Client: The target is a UBC core domain-containing protein from a eukaryote.

Its sequence is: MRHWTGTIIGPPNTVHDGRIYTLKIYCDENYPNKPPQVRFETRVAMNGVSDTGVVDLQRFPLLASWNREDTMEKVLVVLRREMASPANRKLPQPQEGTIY

The starting nanobody is: EVQLVESGGGLVQPGGSLRLSCAASGFTLSDYFMAWFRQAPGKEREGVSGIIISLGFTYYADSVKGRFTISSDNAKNTVYLQMNSLRPEDTAVYYCARGYVYQGVVLYNDDYIYWGKGTLVTVSS

Computed backbone of the complex, before any changes:
């Protein structure tokens, strides 16, 4: 199992602006044929992220139909884009920099 | 070969100061997100501060804002973390890390040489 650390720089003009989010990404031998496991370490309130920080990739249309050409970078970019969506961009957030 | 070497840790009293250095070799600092992480005993590694030199972007965790300052010296290929007004809760091993920036996200391989070995900071009276 391979371990990666991801960082998302909060998108501008959202409640996430100016925040940094750290994520853990776990890849087993089936990656990239199967998607990685992704978990936020930095607390965030957004659709598709559980109250323990686990990311449900099925909740994100661009990630739900995973294919072997998809990358860990794409996962992070899609999550960042979703932070700026109407559903998430103004959601009340936990205290900045707190972790699970 | 990419290498990151942290130095400058030590024992310091509360309210004291330390300056950490991260000497980089095998790459040019300005192309990357350079970050400091820390790990206290029994805790996961957490982000402290980061810099993207080419963009002039800096970031600080709320717990260190106003006390810590990140900077760089491109001629020495070195990133610094000036830590002032140190508190016992700042006690940790501090790691320098290199990340590639793509569309507002950064990716680090935990099993790769893009992490330094760390430098211990102990804040105790």
């Amino acid at each position: 199992m391979r371990h990666w650390t991801g960082t998302i720089i909060g998108p501008p003009n959202t409640v996430h602006d100016g925040r940094i989010y750290t994520l853990k990404i776990y890849c087993d031998e089936n990656y990239p044929n199967k998607p990685p496991q992704v978990r936020f370490e930095t607390r965030v309130a957004m659709n598709g992220v559980s109250d323990t920080g686990v990311v449900d990739l099925q909740r994100f249309p661009l990630l739900a139909s995973w294919n072997r050409e998809d990358t860990m970078e794409k996962v992070l970019v899609v999550l960042r884009r979703e932070m700026a969506s109407p559903a998430n961009r103004k959601l009340p957030q936990p205290q900045e920099g707190t972790i699970y | 070969e990419v290498q990151l070497v942290e130095s400058g840790g030590g024992l310091v009293q509360p309210g004291g100061s330390l300056r950490l250095s991260c000497a980089a070799s095998g790459f040019t600092l300005s192309d990357y997100f350079m970050a400091w992480f820390r790990q206290a005993p029994g805790k996961e590694r957490e982000g402290v501060s980061g810099i993207i030199i080419s963009l002039g972007f800096t970031y600080y965790a709320d717990s260190v804002k106003g006390r810590f300052t990140i900077s760089s010296d491109n001629a020495k290929n070195t990133v610094y973390l000036q830590m002032n007004s140190l508190r016992p809760e700042d006690t940790a091993v501090y790691y320098c890390a290199r990340g590639y920036v793509y569309q507002g996200v950064v990716l680090y391989n935990d099993d790769y040489i893009y992490w330094g070995k760390g430098t211990l900071v102990t804040v105790s009276s």

Consultant: Every structure and binding outcome here comes from prediction rather than measurement.

Client: The first variant makes Y102F and L107D in the binder's CDR3, numbering straight along each chain. What is the impact on binding?

Consultant: The starting design has no reliable pose, so neither old residue has known contacts. Predicted binding strength decreases. Removing a hydroxyl and adding a charge leaves the pose uncertain, and neither change can be singled out.

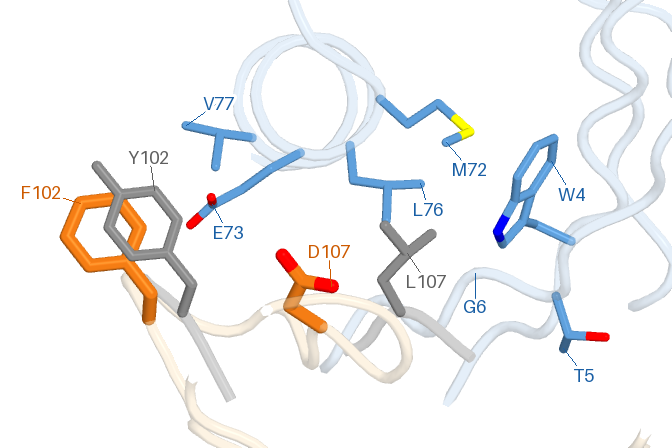
Y102F and L107D with target W4, M72, E73, L76 and V77, showing old side chains in gray, new ones in orange and target residues in blue. Throughout, dashed lines are the polar contacts of just the one model drawn; a bond that most other predictions lack is treated as absent in the text.

Client: Is V105N, at another CDR3 position without known contacts, better, worse or the same?

Consultant: Worse, by prediction. A polar amide replaces a hydrophobic side chain, but there is still no dependable pose to explain the drop.

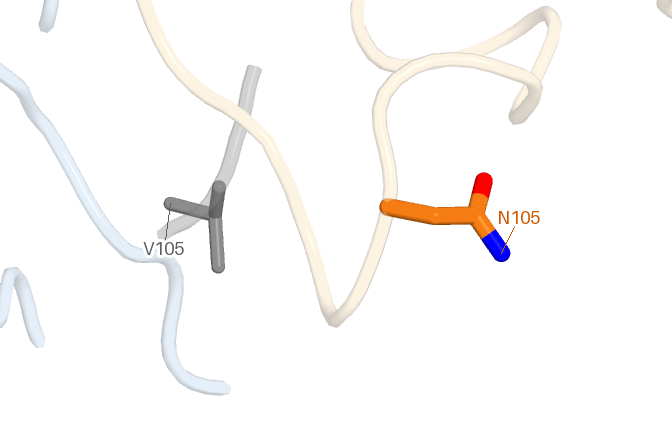
V105N, with no target residue near enough to draw.

Client: Would D110S, removing a CDR3 charge with no established partner, be a gain or a loss?

Consultant: Neither one. Computed binding is about level and the pose stays unresolved, so the starting design remains the running best.

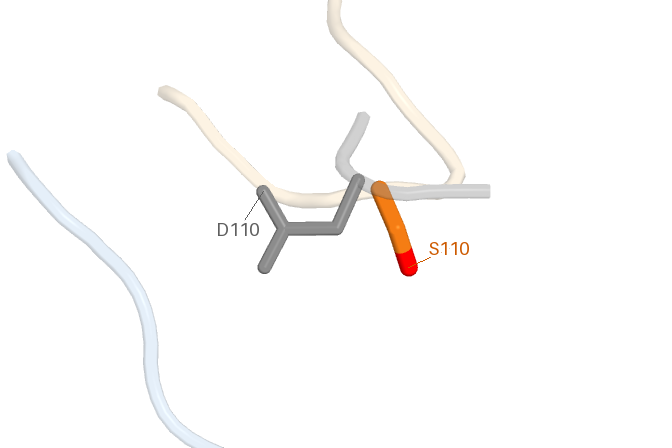
D110S, with no target residue in drawing range.

Client: Take I52Y in CDR2 with G104W and Y108N in CDR3, none of which has defined contacts. Does binding go down?

Consultant: Yes, it is predicted to go down. Two aromatic side chains arrive and one leaves, but with no trustworthy pose, the cause is unclear.

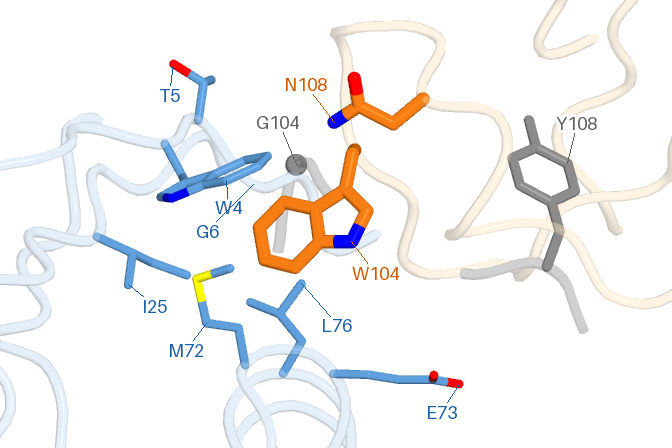
G104W and Y108N with target W4, T5, G6, M72, E73 and L76.

Client: What does L107W alone do, with the leucine's partners still unknown?

Consultant: Modelled binding strength decreases. The larger side chain brings no settled pose, so no contact accounts for the loss.

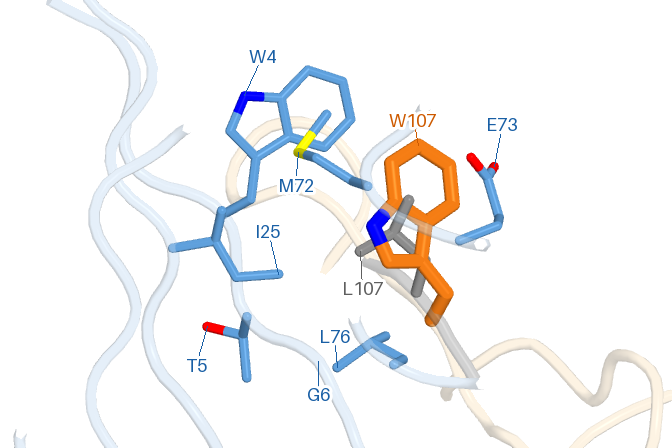
L107W with target W4, I25, M72, E73 and L76.

Client: How does F33A in CDR1, together with V105M and Y108T in CDR3, compare with the running best, where none has a known partner?

Consultant: It is predicted to be far better, and becomes the running best. A confident pose appears. Binder M105 lies against target I8, L76, V77 and R80, a largely hydrophobic patch that suits methionine. Binder T108 forms a backbone-to-backbone hydrogen bond with target T5, on a strand, while binder A33 makes no lasting contact. Threonine favors extended backbones, which may help the pairing, but the three changes share the credit.

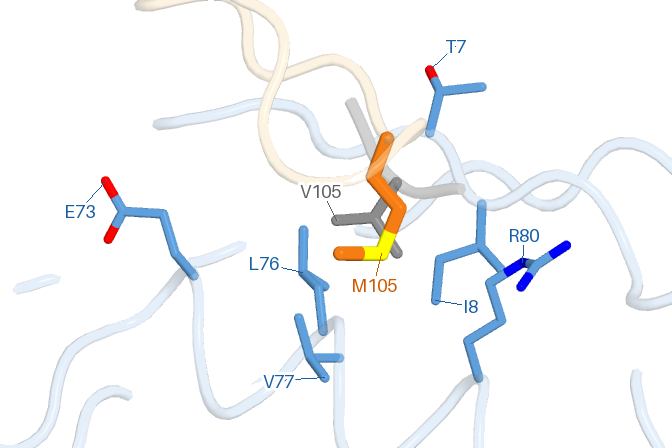
V105M with target I8, L76, V77 and R80.

Client: Binder I52 has no steady contact in that design, while L107 nestles against target W4, M72, E73 and L76. Would I52L with L107T be a gain or a loss?

Consultant: A large predicted loss, and the pose becomes uncertain. The smaller, more polar threonine probably fills leucine's site poorly, though I52L may contribute.

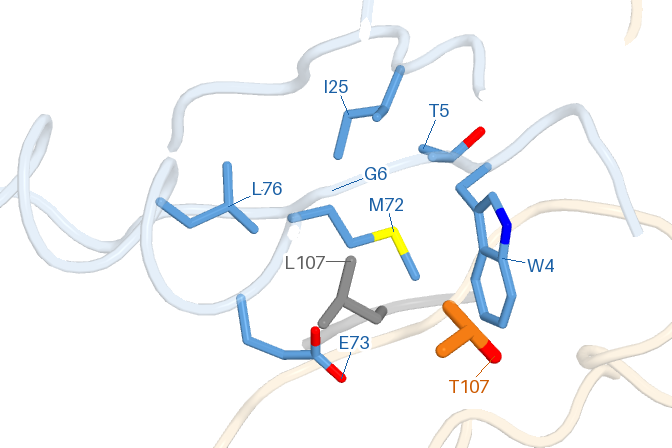
L107T, overlaid on the earlier pose, with target W4, M72, E73 and L76.

Client: Next are L107M, at that same site, and D110S. Binder D110 touches target H3 and W4, pairs backbones with H3, hydrogen-bonds to T5 and forms a salt bridge with K24. Is binding going down?

Consultant: Yes, computed binding falls steeply, with no reliable pose left. Serine cannot keep the salt bridge, and methionine is hydrophobic but differently shaped from leucine. Either could matter. D110S looks neutral in the starting design, but that has no defined interface to lose.

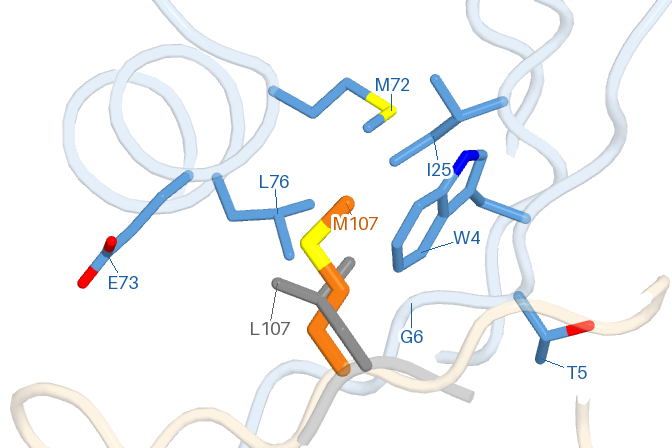
L107M with target W4, M72, E73 and L76.

Client: What is the impact of L107V with N109L in CDR3, where both old residues rest on target W4?

Consultant: Predicted binding strength decreases sharply, and the pose is no longer dependable. Valine has a shorter reach than leucine, and N109L removes a polar amide. Together they may spoil the fit around that tryptophan.

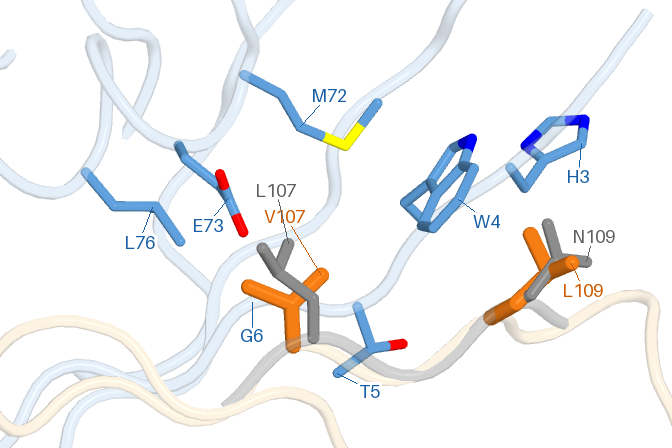
L107V and N109L with target H3, W4, M72, E73 and L76.

Client: Binder Y59 in CDR2 leans on target T7 and I20, V106 in CDR3 pairs its backbone with T7, and L107 occupies its hydrophobic site. Is Y59I with V106Y and L107G better, worse or the same?

Consultant: Far worse in the prediction, with no clear pose. Glycine removes leucine's whole side chain and loosens the backbone, a plausible cause, but the other two changes also disturb contacting positions.

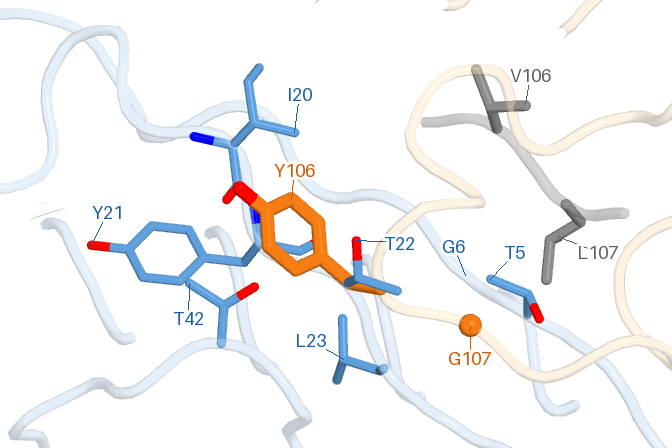
V106Y and L107G, overlaid on the earlier pose, with target T5, G6, I20 and Y21.

Client: Would L107W alone be a gain or a loss now that the leucine sits against target W4, M72, E73 and L76?

Consultant: A large computed loss, and the pose loses its definition. This variant isolates the position. Tryptophan is probably too bulky for the space between the target's strand and helix, so hydrophobicity alone seems insufficient.

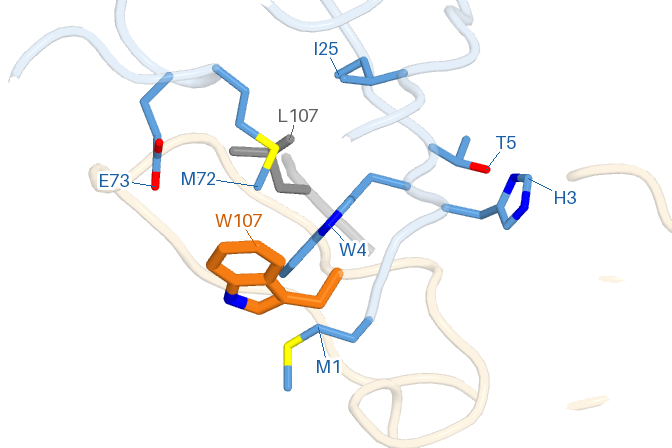
L107W, overlaid on the earlier pose, with target W4, I25, M72 and E73.

Client: In CDR3, Y100 touches target W4 and E73 and hydrogen-bonds to E73, Y102 lies on E73 and V77, and G104 grazes I9. Does binding drop after Y100M, Y102W and G104E?

Consultant: Yes, it is expected to drop a long way, and no firm pose remains. Methionine lacks tyrosine's hydroxyl, tryptophan needs more room, and glutamate puts a charge near a hydrophobic residue. Their separate effects are unknown.

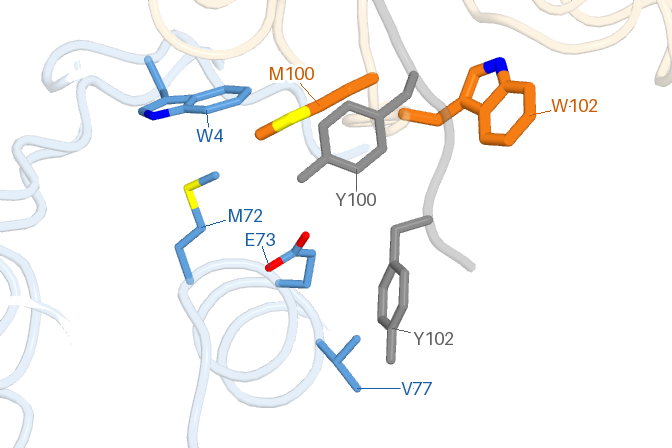
Y100M and Y102W with target W4, M72, E73 and V77.

Client: What happens with Y100R and L107F, replacing two residues that both touch target W4 and E73?

Consultant: Modelled binding strength decreases greatly, and the pose is unresolved. Arginine could in principle pair with target E73, but no such benefit shows. Phenylalanine may crowd the leucine site, as tryptophan seems to, though the arginine could also be responsible.

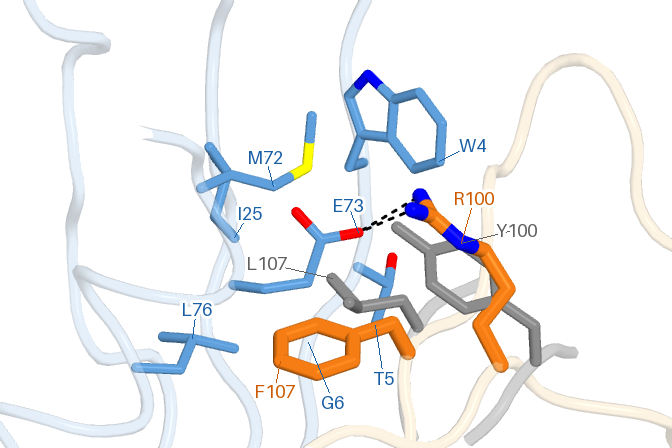
Y100R and L107F with target W4, M72, E73 and L76.

Client: Binder V106 has that backbone hydrogen bond to target T7. Is V106I better, worse or the same?

Consultant: Better, as predicted, and it is carried forward. The bond persists, and binder D62 now touches target E96, although both are acidic. Isoleucine keeps valine's strand-friendly branching and adds a little hydrophobic surface, but the contacts do not clearly explain the gain.

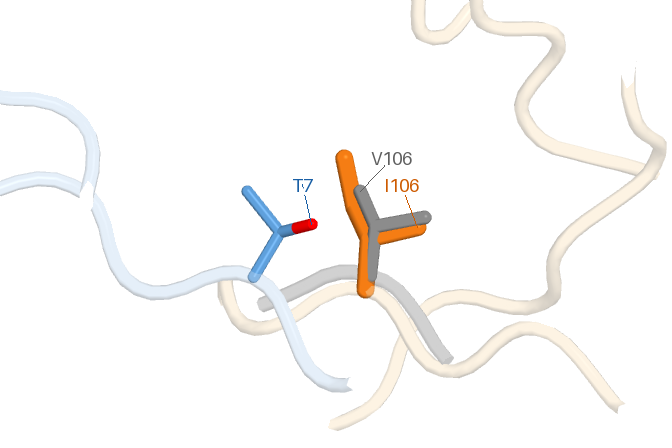
V106I with target T7.

Client: Neither G99 nor Y112 in CDR3 touches the target consistently. Would G99L with Y112T be a gain or a loss?

Consultant: A predicted gain, making this the running best. The pose shifts. Binder T112 now meets target W4, while L99 has no steady contact. Binder I52, F57 and I106 gain packing against target I9, I20 and T7, respectively. Binder F37 leaves target T5, and two acidic pairs separate: binder E44 from target E41, and binder D62 from target E96. Added packing and less repulsion probably help, but neither change is tested alone.

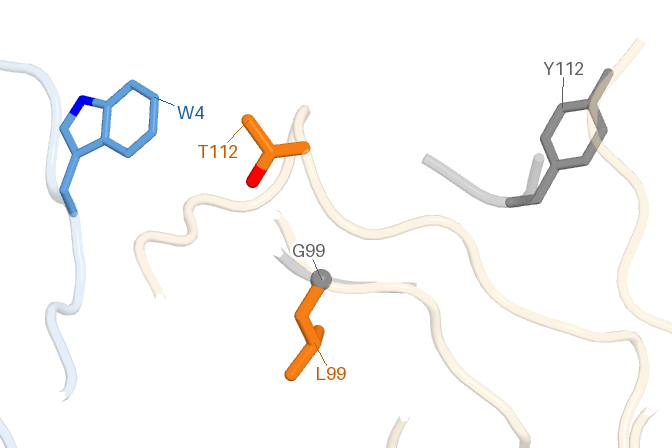
G99L and Y112T with target W4.

Client: Binder D31 in CDR1 has no regular target partner. Does D31T send binding down?

Consultant: No, computed binding stays about level, and the running best stands. Threonine makes no steady contact either, so this position probably matters little to the interface.

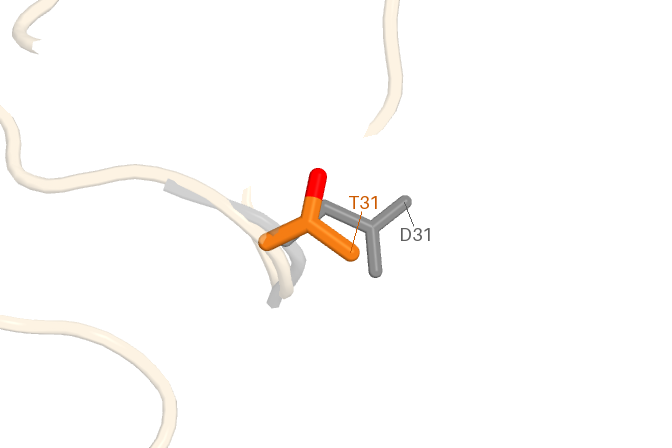
D31T, with no target residue close enough to show.

Client: Binder I52 now touches target I9, and M105 covers I8, L76, V77 and R80. What is the impact of I52V with M105V?

Consultant: Predicted binding strength is essentially unaffected, so neither is kept. Both valines retain those partners. Binder F57 gains target G18, and Q103 gains packing on V77 and a hydrogen bond involving backbone with R80. Binder Y100 loses both its packing and its hydrogen bond with target E73. These shifts may cancel out.

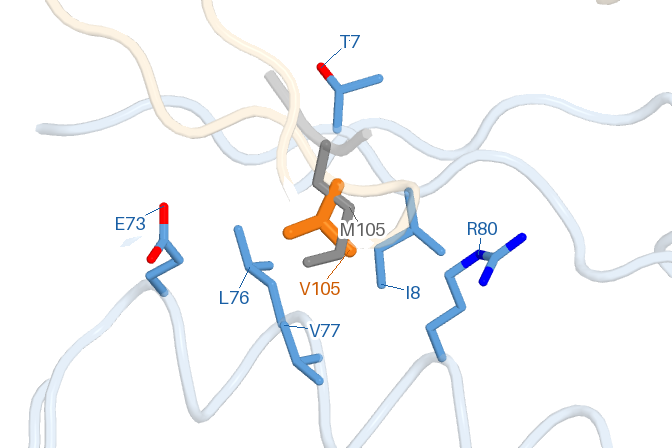
M105V with target I8, L76, V77 and R80.

Client: Is M105L, on that same four-residue patch, better, worse or the same as the running best?

Consultant: Worse, according to the prediction. Leucine keeps target I8, L76 and V77 but loses R80, although binder L107 picks up L76. Since the smaller valine keeps R80, shape probably matters more here than length.

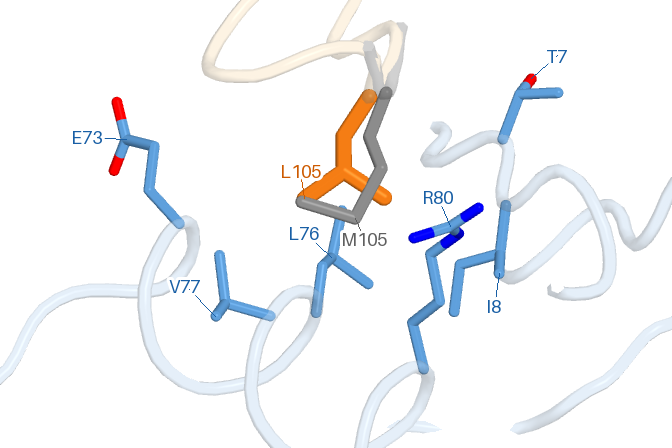
M105L with target I8, L76, V77 and R80.

Client: Would D31T, T58R in CDR2 and M105V together be a gain or a loss? Of the old residues, only M105 has steady contacts, on that patch.

Consultant: Neither one: modelled binding is about the same. Binder T31 and R58 find no lasting partners, and V105 keeps all four. Binder L55, F57 and Q103 gain target I9, G18 and V77, respectively, while Y100 lets go of target E73 and I106 loses its packing on T7. Again, this looks like an even trade.

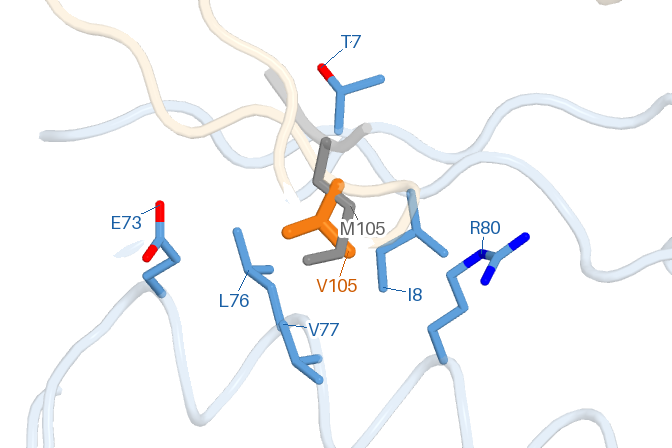
M105V in this variant, with target I8, L76, V77 and R80.

Client: Which design is best overall?

Consultant: The one carrying F33A, G99L, V105M, V106I, Y108T and Y112T. It has a confident modelled interface and is predicted to bind far better than the start.

Its sequence is: EVQLVESGGGLVQPGGSLRLSCAASGFTLSDYAMAWFRQAPGKEREGVSGIIISLGFTYYADSVKGRFTISSDNAKNTVYLQMNSLRPEDTAVYYCARLYVYQGMILTNDDTIYWGKGTLVTVSS

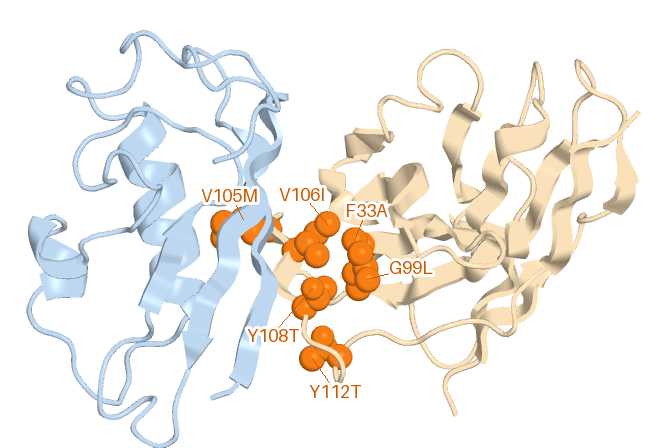
The final complex, with the target pale blue, the binder pale orange and side chains that differ from the start as orange spheres.

Client: What does this target want from a binder?

Consultant: The predictions favor a CDR3 that runs along the target's strand and reaches onto its helix. Binder I106 and T108 pair backbones with target T7 and T5, and both have branched side chains suited to strands. Between them, L107 fits against target W4, M72 and E73. Every variant replacing this leucine fares worse, though only tryptophan is tested alone.

Binder position 105 favors a hydrophobic residue covering target I8, L76, V77 and R80: methionine, or valine in the combinations tried. Binder Y100 and Y102 lie against target E73, with Y100 hydrogen-bonding to it and Y102 also reaching V77. Binder N109 and T112 offer modest polar side chains against target W4. In CDR2, hydrophobic I52 and aromatic F57 and Y59 cover target I9 and I20.

The predictions argue against extra bulk at binder position 107 and against leucine or asparagine at 105. Less directly, they discourage shrinking L107, replacing the two CDR3 tyrosines, or bringing acidic residues close to the target's own.